# Redesigning an antibody Fv against primosomal replication protein N

The target is primosomal replication protein N from Betaproteobacteria.

Target sequence: MNHFTLTAILVSKDAIRFTPAGIPVMHCQLEHSGQANEVGVARKIQMSVEAIAIGPIQKDLEQMDLGAQAVFEGFLAPKTLRNQRLVFHITHIQLKN

Starting Fv, with each chain numbered sequentially from its first residue: VH: EVKLVESGGGLVQPGGSLKLSCATSGFTFSDYLMYWVRQNSEKRLEWVAFIRSDDEMTFYADIVKGRFTISRDNAKNTLYLQMSRLKSEDTAMYYCTRLQMDGKGPLGGKNRLADWGQGTLVTVSA VL: DIQMTQTTSSLSASLGDRVTISCRASQDIDDELNWYQQKPDGTVKLLIFYTDELESGVPSRFSGSGSGTDYSLTISNLEQEDIATYFCQQFLYISATFGGGTKLEIL

Modelled complex:
């Protein structure tokens, strides 16, 4: 199972691109600020997350305004077969009011 | 085994039209995504157009958008490029190419133009 | 778009030599870098894809390397048939872009 949920703000998004197979791709940067309980202690976490939307979900990302907050669902994968830097692959976006 | 043969090139005046064909054999044409790539007079290679296997989606380089139409006839195993409102900068050798990817679903991967035809020359001159 | 630069437009070398041709991308291309050989008659063949994988039927004296934005093609033990122009190409996105080519001549 490789499934993650992250509440974050959309900080930036790149122009739409297409894979060589004609699939829409949009890179973006998410910012998370929250707390987690670890060993009975609340820890403040603030981080920037590199993310990507591939296929139909790209339209949902394109329609988001910068600065909007949402719950992002997806999975983690290496950037490439030979680069282990993680990228968050967005599969679902739930806007927050 | 894989064979791509372009035809239909020639000399045309600016503003004219020309239709290129690429006859294919040695593979199941309807399964493969296809590109047109050209080599201009400065010997630079440029992608021109791309078509998916079922003719539902087409993509064009900005410099030809609105003027060129890529199409395919899967029953005839043939790829086409309809060129209109030709300009001198469209002068090039036009290659038919077959896209290969490792089968990693819709994302592709290890993308390459594995097979190339011999090319057909288009000359646009006043 | 992603710019591909081959700063060396021509090279001269002797039979049996080892040559290296460089290619630089304007941004990270995730190892999606291919090398093509164009013979003097205009015939184009794929040599190497995904940075360092040899296409079927390509002699092992051809090899590729690189990552990120910097890539290279190495030809060991040059043979007469290696007279050609070599193009790099990024294929991360649908808008494939090619380097300007490096023409190899054998003295």
């Amino acid at each position: 199972m490789n499934h993650f949920t992250l509440t974050a703000i959309l900080v930036s998004k790149d122009a739409i691109r297409f894979t060589p197979a004609g699939i829409p791709v949009m890179h973006c940067q998410l910012e998370h600020s929250g707390q987690a309980n670890e060993v009975g202690v609340a820890r403040k976490i603030q981080m920037s997350v590199e993310a990507i939307a591939i296929g139909p979900i790209q339209k949902d990302l394109e329609q988001m305004d910068l600065g909007a907050q949402a719950v992002f669902e997806g999975f983690l994968a290496p950037k490439t077969l030979r680069n282990q830097r993680l990228v968050f692959h967005i599969t679902h976006i739930q806007l927050k009011n | 085994e894989v064979k791509l043969v372009e035809s239909g090139g020639g000399l045309v005046q600016p503003g004219g039209s020309l239709k290129l064909s690429c006859a294919t054999s040695g593979f199941t044409f309807s399964d493969y995504l296809m590109y047109w790539v050209r080599q201009n007079s400065e010997k630079r290679l440029e992608w021109v157009a791309f078509i998916r296997s079922d003719d539902e989606m087409t993509f064009y380089a900005d410099i030809v958008k609105g003027r060129f139409t890529i199409s395919r006839d899967n029953a005839k195993n043939t790829l086409y490029l309809q060129m209109s409102r030709l300009k001198s900068e469209d002068t090039a050798m036009y290659y038919c190419t077959r896209l290969q990817m490792d089968g990693k679903g819709p994302l592709g991967g290890k993308n390459r133009l594995a097979d190339w035809g011999q090319g057909t020359l288009v000359t646009v001159s006043a | 778009d992603i710019q591909m630069t081959q700063t060396t437009s021509s090279l001269s070398a002797s039979l049996g030599d080892r040559v290296t041709i460089s290619c630089r991308a304007s941004q990270d291309i995730d190892d999606e870098l291919n090398w093509y050989q164009q013979k003097p008659d205009g015939t184009v063949k794929l040599l190497i894809f995904y940075t360092d994988e040899l296409e079927s039927g390509v002699p092992s004296r051809f090899s590729g390397s690189g990552s990120g934005t910097d890539y290279s093609l190495t030809i060991s033990n040059l043979e007469q048939e290696d007279i050609a122009t070599y193009f790099c190409q990024q294929f991360l996105y649908i808008s494939a872009t090619f380097g300007g080519g490096t023409k190899l001549e054998i003295l």

No laboratory measured anything here: the structures are computed, and each effect is called from a structure prediction model's own score for the interface.

## Heavy-chain Phe50Leu/Leu99Asp

What happens when CDR-H2 Phe50 becomes leucine and CDR-H3 Leu99 becomes aspartate?

Result: the predicted effect is strongly negative, and the baseline stays as it is. In the baseline, Phe50 packs against target Ala21 and Leu99 against target Pro20. The mutant gives no reliable pose, so its new contacts cannot be read. A charged aspartate is probably a poor replacement for leucine beside nonpolar Pro20, but the two substitutions are not separated.

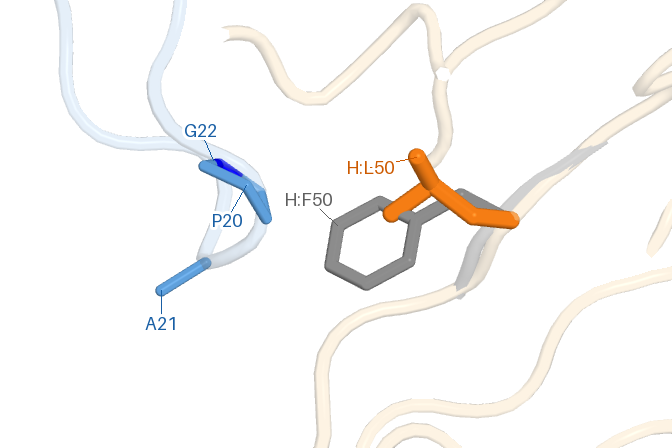
Heavy-chain Phe50Leu laid onto the earlier design's pose, with the old side chain gray, the new one orange and target residues Pro20, Ala21 and Gly22 blue. The close-ups each come from a single predicted structure, whose polar contacts are dashed; the description keeps to bonds found in a majority of the models.

## Heavy-chain Asn111Leu/light-chain Leu92Ala

How does the interface respond when CDR-H3 Asn111 becomes leucine and CDR-L3 Leu92 becomes alanine?

Result: this mutant is predicted to diminish binding by a large margin, so neither substitution is kept. Asn111 packs on target Pro20 in the baseline, while Leu92 only grazes Thr19 and Pro20. The model cannot place the mutant with confidence. Alanine's smaller side chain may leave too little bulk at position 92, though the leucine at 111 could equally be responsible.

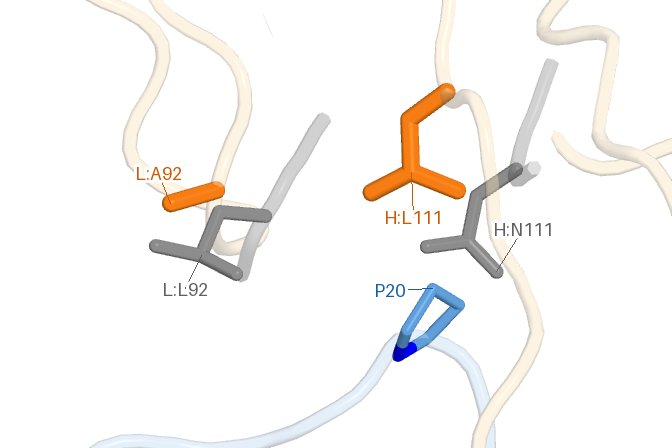
Heavy-chain Asn111Leu and light-chain Leu92Ala near target Pro20.

## Light-chain Asp28Pro/Asp31Gly

What if two CDR-L1 aspartates are replaced, Asp28 by proline and Asp31 by glycine?

Result: the pair is expected to hurt binding, and the baseline holds. Asp28 lightly touches target Lys79, and Asp31 does the same with Thr80 and Arg82. The mutant's own contacts are too uncertain to interpret. Both substitutions remove a negative charge near positively charged target residues, which likely contributes to the loss.

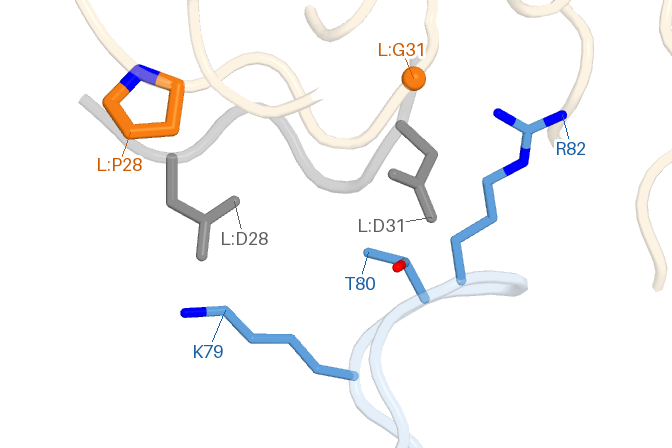
Light-chain Asp31Gly and Asp28Pro, shown with target Lys79, Thr80 and Arg82.

## Heavy-chain Met57Arg

Does exchanging CDR-H2 Met57 for arginine change the outlook?

Result: the predicted effect is neutral, and the substitution is not carried forward. Met57 has no steady contact with the target, and Arg57 makes only a light one with Gly22. Elsewhere, light-chain Glu53 gains a salt bridge with target Arg82. Arg57 itself finds no oppositely charged partner, which may be why so little changes.

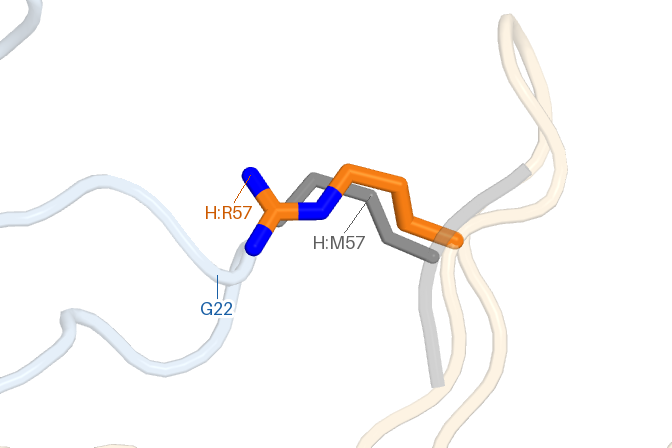
Heavy-chain Met57Arg beside target Gly22.

## Heavy-chain Leu107Val

What does trimming CDR-H3 Leu107 to valine do?

Result: the modelled interface improves, and Val107 joins the baseline. Leu107 packs against target Ile54, whereas Val107 touches it only lightly. The contacts therefore do not explain the gain. One possibility is that a slightly smaller side chain, still hydrophobic, fits better here.

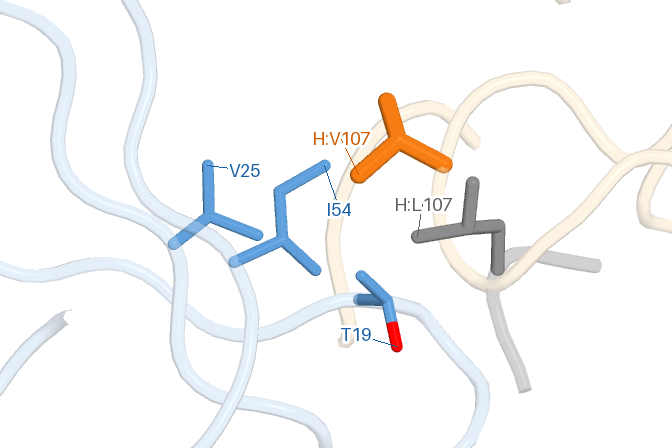
Heavy-chain Leu107Val with target Thr19, Val25 and Ile54.

## Heavy-chain Met57Arg/light-chain Ile94Val

On the updated baseline, what do CDR-H2 Met57Arg and CDR-L3 Ile94Val do together?

Result: the pair is predicted to boost binding, and both substitutions are carried forward. Arg57 now brushes target Phe18, where Met57 had no steady contact. Val94 keeps its backbone-to-backbone hydrogen bond with Phe18 and its packing there, but gives up packing on Pro20. Met57Arg alone was neutral in the earlier baseline, which hints at a role for Val94 or for the combination without proving either.

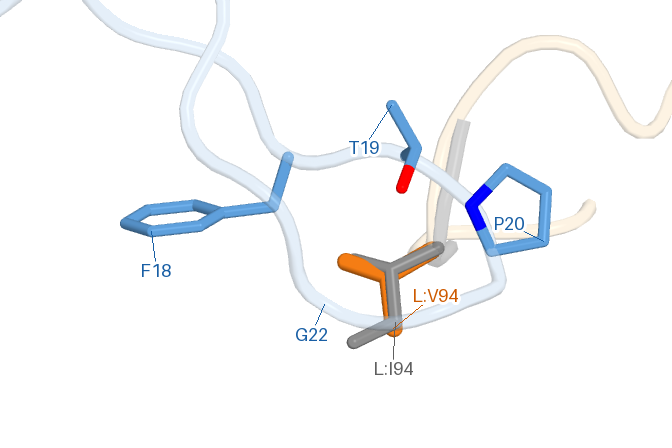
Light-chain Ile94Val with target Phe18, Thr19, Pro20 and Gly22.

## Heavy-chain Leu33His

Can CDR-H1 Leu33 be replaced by histidine?

Result: the modelled interface deteriorates, and Leu33 stays. Leucine packs on target Ala21, while His33 only skims Pro20 and Ala21. Arg57 gains a hydrogen bond to the backbone of Gly22 and heavy-chain Met101 packs on Pro20, but Tyr35 loses its hydrogen bond to the backbone of Pro20 and Phe50 its packing on Ala21. Histidine is more polar than leucine, so it is probably less at home against alanine.

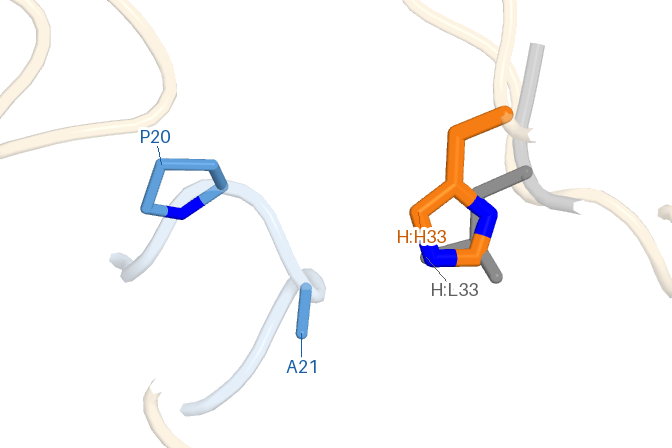
Heavy-chain Leu33His beside target Pro20 and Ala21.

## Heavy-chain Val107Tyr/light-chain Leu92Glu

What follows when CDR-H3 Val107 becomes tyrosine and CDR-L3 Leu92 becomes glutamate?

Result: the predicted effect is negative, and by a wide margin, so the baseline is unchanged. Val107 lightly touches target Ile54, and Leu92 has slight contact with Thr19 and Pro20. No trustworthy pose emerges for the mutant. Tyrosine is much bulkier than valine and glutamate adds a charge beside Pro20; either could plausibly do the damage.

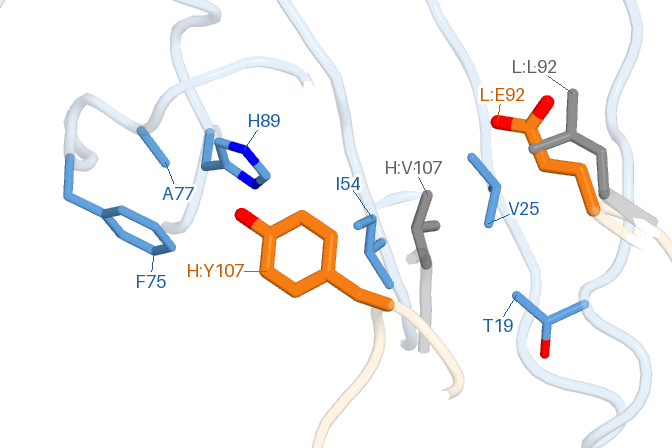
Heavy-chain Val107Tyr and light-chain Leu92Glu, with target Thr19, Val25, Ile54, Phe75, Ala77 and His89.

## Heavy-chain Gly108Thr

Does giving CDR-H3 position 108 a side chain, by changing glycine to threonine, matter?

Result: the prediction barely moves, and Gly108 remains in the baseline. Glycine makes slight contact with target Leu81, and Thr108 has no steady contact at all. Since so little contact is at stake, a flat result is unsurprising.

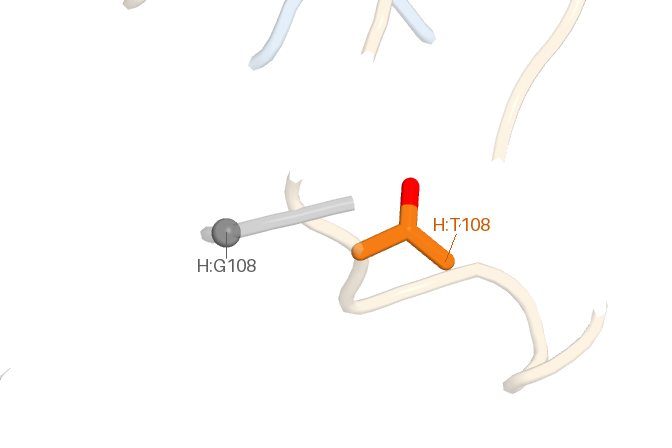
Heavy-chain Gly108Thr, with no target residue close enough to be drawn.

## Heavy-chain Gly105Asp/Gly108Thr/light-chain Asp30Glu

What if Gly108Thr is combined with Gly105Asp, also in CDR-H3, and with Asp30Glu in CDR-L1?

Result: this mutant is expected to help binding, and all three substitutions enter the baseline. Thr108 now packs on target Leu81, Glu30 keeps Asp30's packing on Thr80, and heavy-chain Leu99 adds packing on Ala21. Position 105 has no steady contact before or after. Because Gly108Thr alone was neutral in this same baseline, the gain seems to need at least one of its partners, but which one is unresolved.

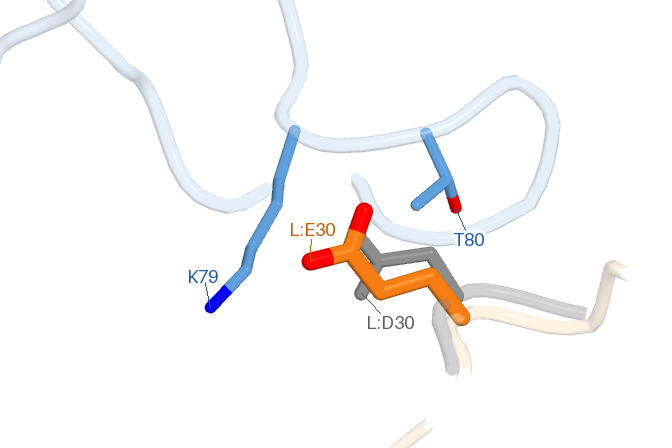
Light-chain Asp30Glu beside target Lys79 and Thr80.

## Heavy-chain Lys110Ser/Asn111Arg/light-chain Leu92Phe

How does the design take CDR-H3 Lys110Ser and Asn111Arg together with CDR-L3 Leu92Phe?

Result: the modelled interface deteriorates badly, and none of the three is kept. In the baseline, Lys110 lightly touches target Leu81, Asn111 packs on Pro20, and Leu92 grazes Thr19 and Pro20. The mutant's placement is too uncertain to show what replaces them. Arginine is larger than asparagine and charged, so it may not suit the spot beside Pro20, but the cause is not isolated.

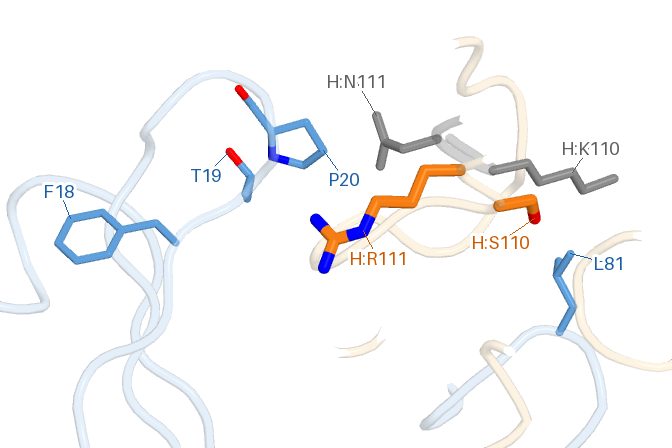
Heavy-chain Asn111Arg and Lys110Ser, shown with target Phe18, Thr19, Pro20 and Leu81.

## Heavy-chain Arg57Met/light-chain Glu30Asp/Phe91Leu

What if Arg57 and Glu30 return to their starting residues, methionine and aspartate, while CDR-L3 Phe91 becomes leucine?

Result: binding is predicted to fall sharply, so the baseline keeps all three of its residues. Arg57's packing on target Phe18 disappears, Asp30 still packs on Thr80, and Leu91 only lightly meets Pro20, where Phe91 packs. Light-chain Asp28 gains packing and a salt bridge with Lys79, and heavy-chain Met101 packs on Pro20. Against that, heavy-chain Leu33 and Phe50 lose their packing on Ala21, and Tyr35 its hydrogen bond to the backbone of Pro20. Leucine's smaller, nonaromatic side chain may be part of the problem.

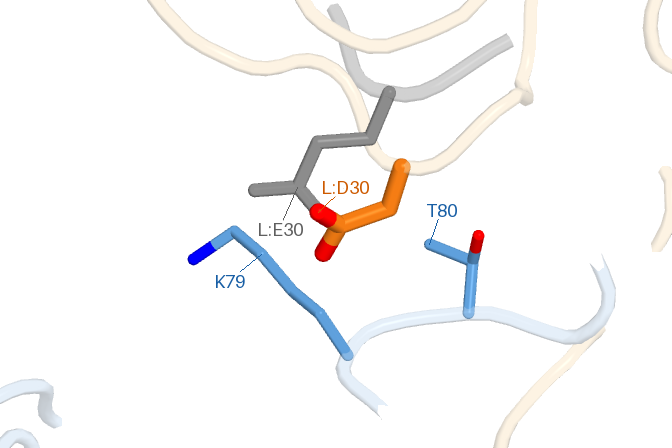
Light-chain Glu30Asp near target Lys79 and Thr80.

## Light-chain Asp31Ala/Asp52Arg/Leu92Thr

What do CDR-L1 Asp31Ala, CDR-L2 Asp52Arg and CDR-L3 Leu92Thr do together?

Result: the predicted effect is severely negative, and the baseline stands. Asp52 forms a salt bridge with target Arg82; Arg52 instead puts a second positive charge close to it. Ala31 loses the light contact with Thr80 and Arg82, while Thr92 keeps the slight one with Thr19 and Pro20. Light-chain Tyr50 also loses its packing on Arg82 and its backbone hydrogen bond to that residue. Charge repulsion at Arg82 is a likely contributor, though not a proven sole cause.

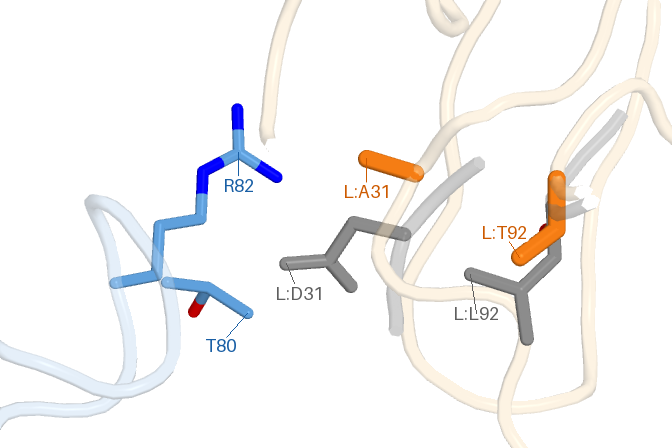
Light-chain Leu92Thr and Asp31Ala with target Thr80 and Arg82.

## Heavy-chain Tyr35Arg/Phe59Gly/light-chain Tyr93Phe

Can the design absorb CDR-H1 Tyr35Arg, CDR-H2 Phe59Gly and CDR-L3 Tyr93Phe at once?

Result: the mutant is expected to hurt binding, and nothing is carried forward. Arg35 preserves the hydrogen bond to the backbone of target Pro20. Gly59 drops Phe59's packing on Phe18 and Gly22, and Phe93 keeps Arg17 but not Phe18. Heavy-chain Phe50 loses packing on Pro20, and Leu99 on both Pro20 and Ala21. Glycine has no side chain to replace the lost hydrophobic surface, which probably matters.

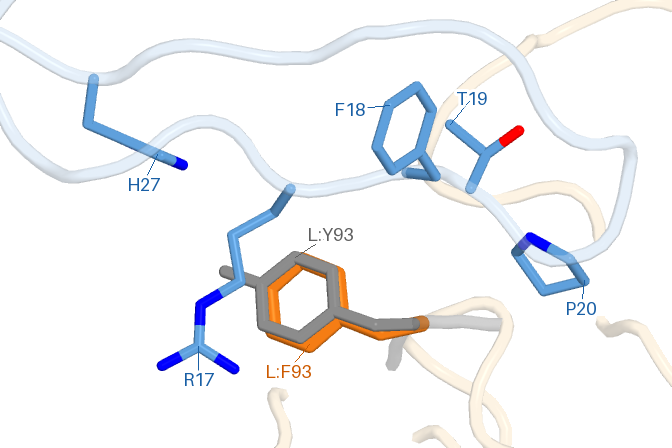
Light-chain Tyr93Phe with target Arg17, Phe18, Thr19, Pro20 and His27.

## Heavy-chain Phe59Tyr/light-chain Asp31Asn/Tyr93Phe

What about gentler changes: CDR-H2 Phe59Tyr, CDR-L1 Asp31Asn and CDR-L3 Tyr93Phe?

Result: the modelled interface worsens greatly, and the baseline is retained. Tyr59 still packs on target Phe18 but not Gly22, Asn31 keeps its light touch on Thr80 and Arg82, and Phe93 adds Val25 to Arg17 and Phe18. There are gains from heavy-chain Arg52, Met101 and light-chain Asp28, but Leu33 and Phe50 lose Ala21, and Tyr35 loses its hydrogen bond to the backbone of Pro20. Asn31 also gives up a negative charge near Arg82, one plausible factor among three.

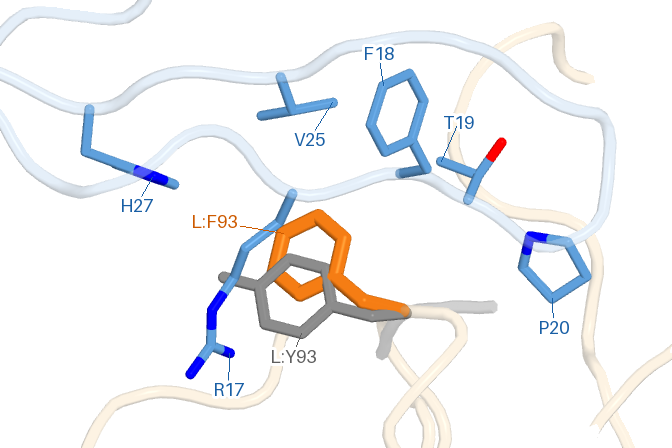
Light-chain Tyr93Phe with target Arg17, Phe18, Thr19, Pro20, Val25 and His27.

## The overall best design

The best design is the baseline carrying heavy-chain Met57Arg, Gly105Asp, Leu107Val and Gly108Thr with light-chain Asp30Glu and Ile94Val. It is predicted to be far better than the starting Fv, with moderate confidence in the modelled interface.

Final Fv: VH: EVKLVESGGGLVQPGGSLKLSCATSGFTFSDYLMYWVRQNSEKRLEWVAFIRSDDERTFYADIVKGRFTISRDNAKNTLYLQMSRLKSEDTAMYYCTRLQMDGKDPVTGKNRLADWGQGTLVTVSA VL: DIQMTQTTSSLSASLGDRVTISCRASQDIEDELNWYQQKPDGTVKLLIFYTDELESGVPSRFSGSGSGTDYSLTISNLEQEDIATYFCQQFLYVSATFGGGTKLEIL

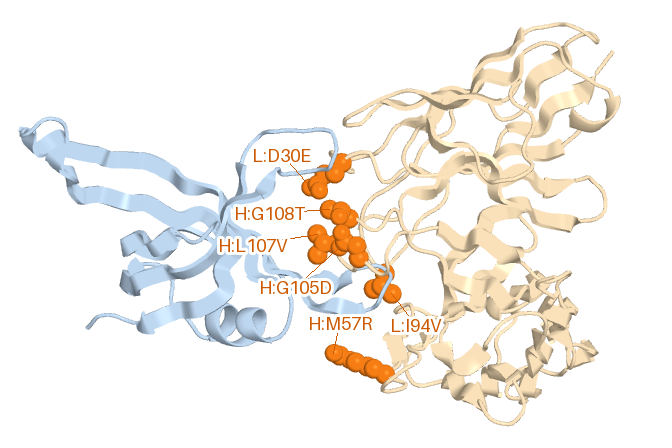
The whole final complex, with the target pale blue, the binder pale orange and the side chains that differ from the start as orange spheres.

## What this target wants from a binder

The predictions favor a hydrophobic heavy-chain surface over target residues Phe18 to Gly22. Leu33, Phe50, Phe59 and Leu99 supply it, and Tyr35 adds a hydrogen bond to the backbone of Pro20. Only Leu33His was tested alone; the other changes to this group came in combinations, all of them unfavorable.

On the light chain, they favor acidic side chains facing Lys79 and Arg82. Asp52 and Glu53 both form salt bridges with Arg82 in the final model, and every mutant that removes the charge at Asp31 scores worse, though always alongside other changes. A positive charge at light-chain position 52 looks best avoided.

Size seems to matter too. Valine is favored over leucine at heavy-chain position 107, while tyrosine there appears only in a failing pair. Light-chain Leu92 is best left alone for now: alanine, glutamate, phenylalanine and threonine all appear in much weaker mutants, but never by themselves. The same caution covers heavy-chain Asn111, and light-chain Phe91 and Tyr93, which pack on Pro20 and on Arg17 and Phe18, respectively.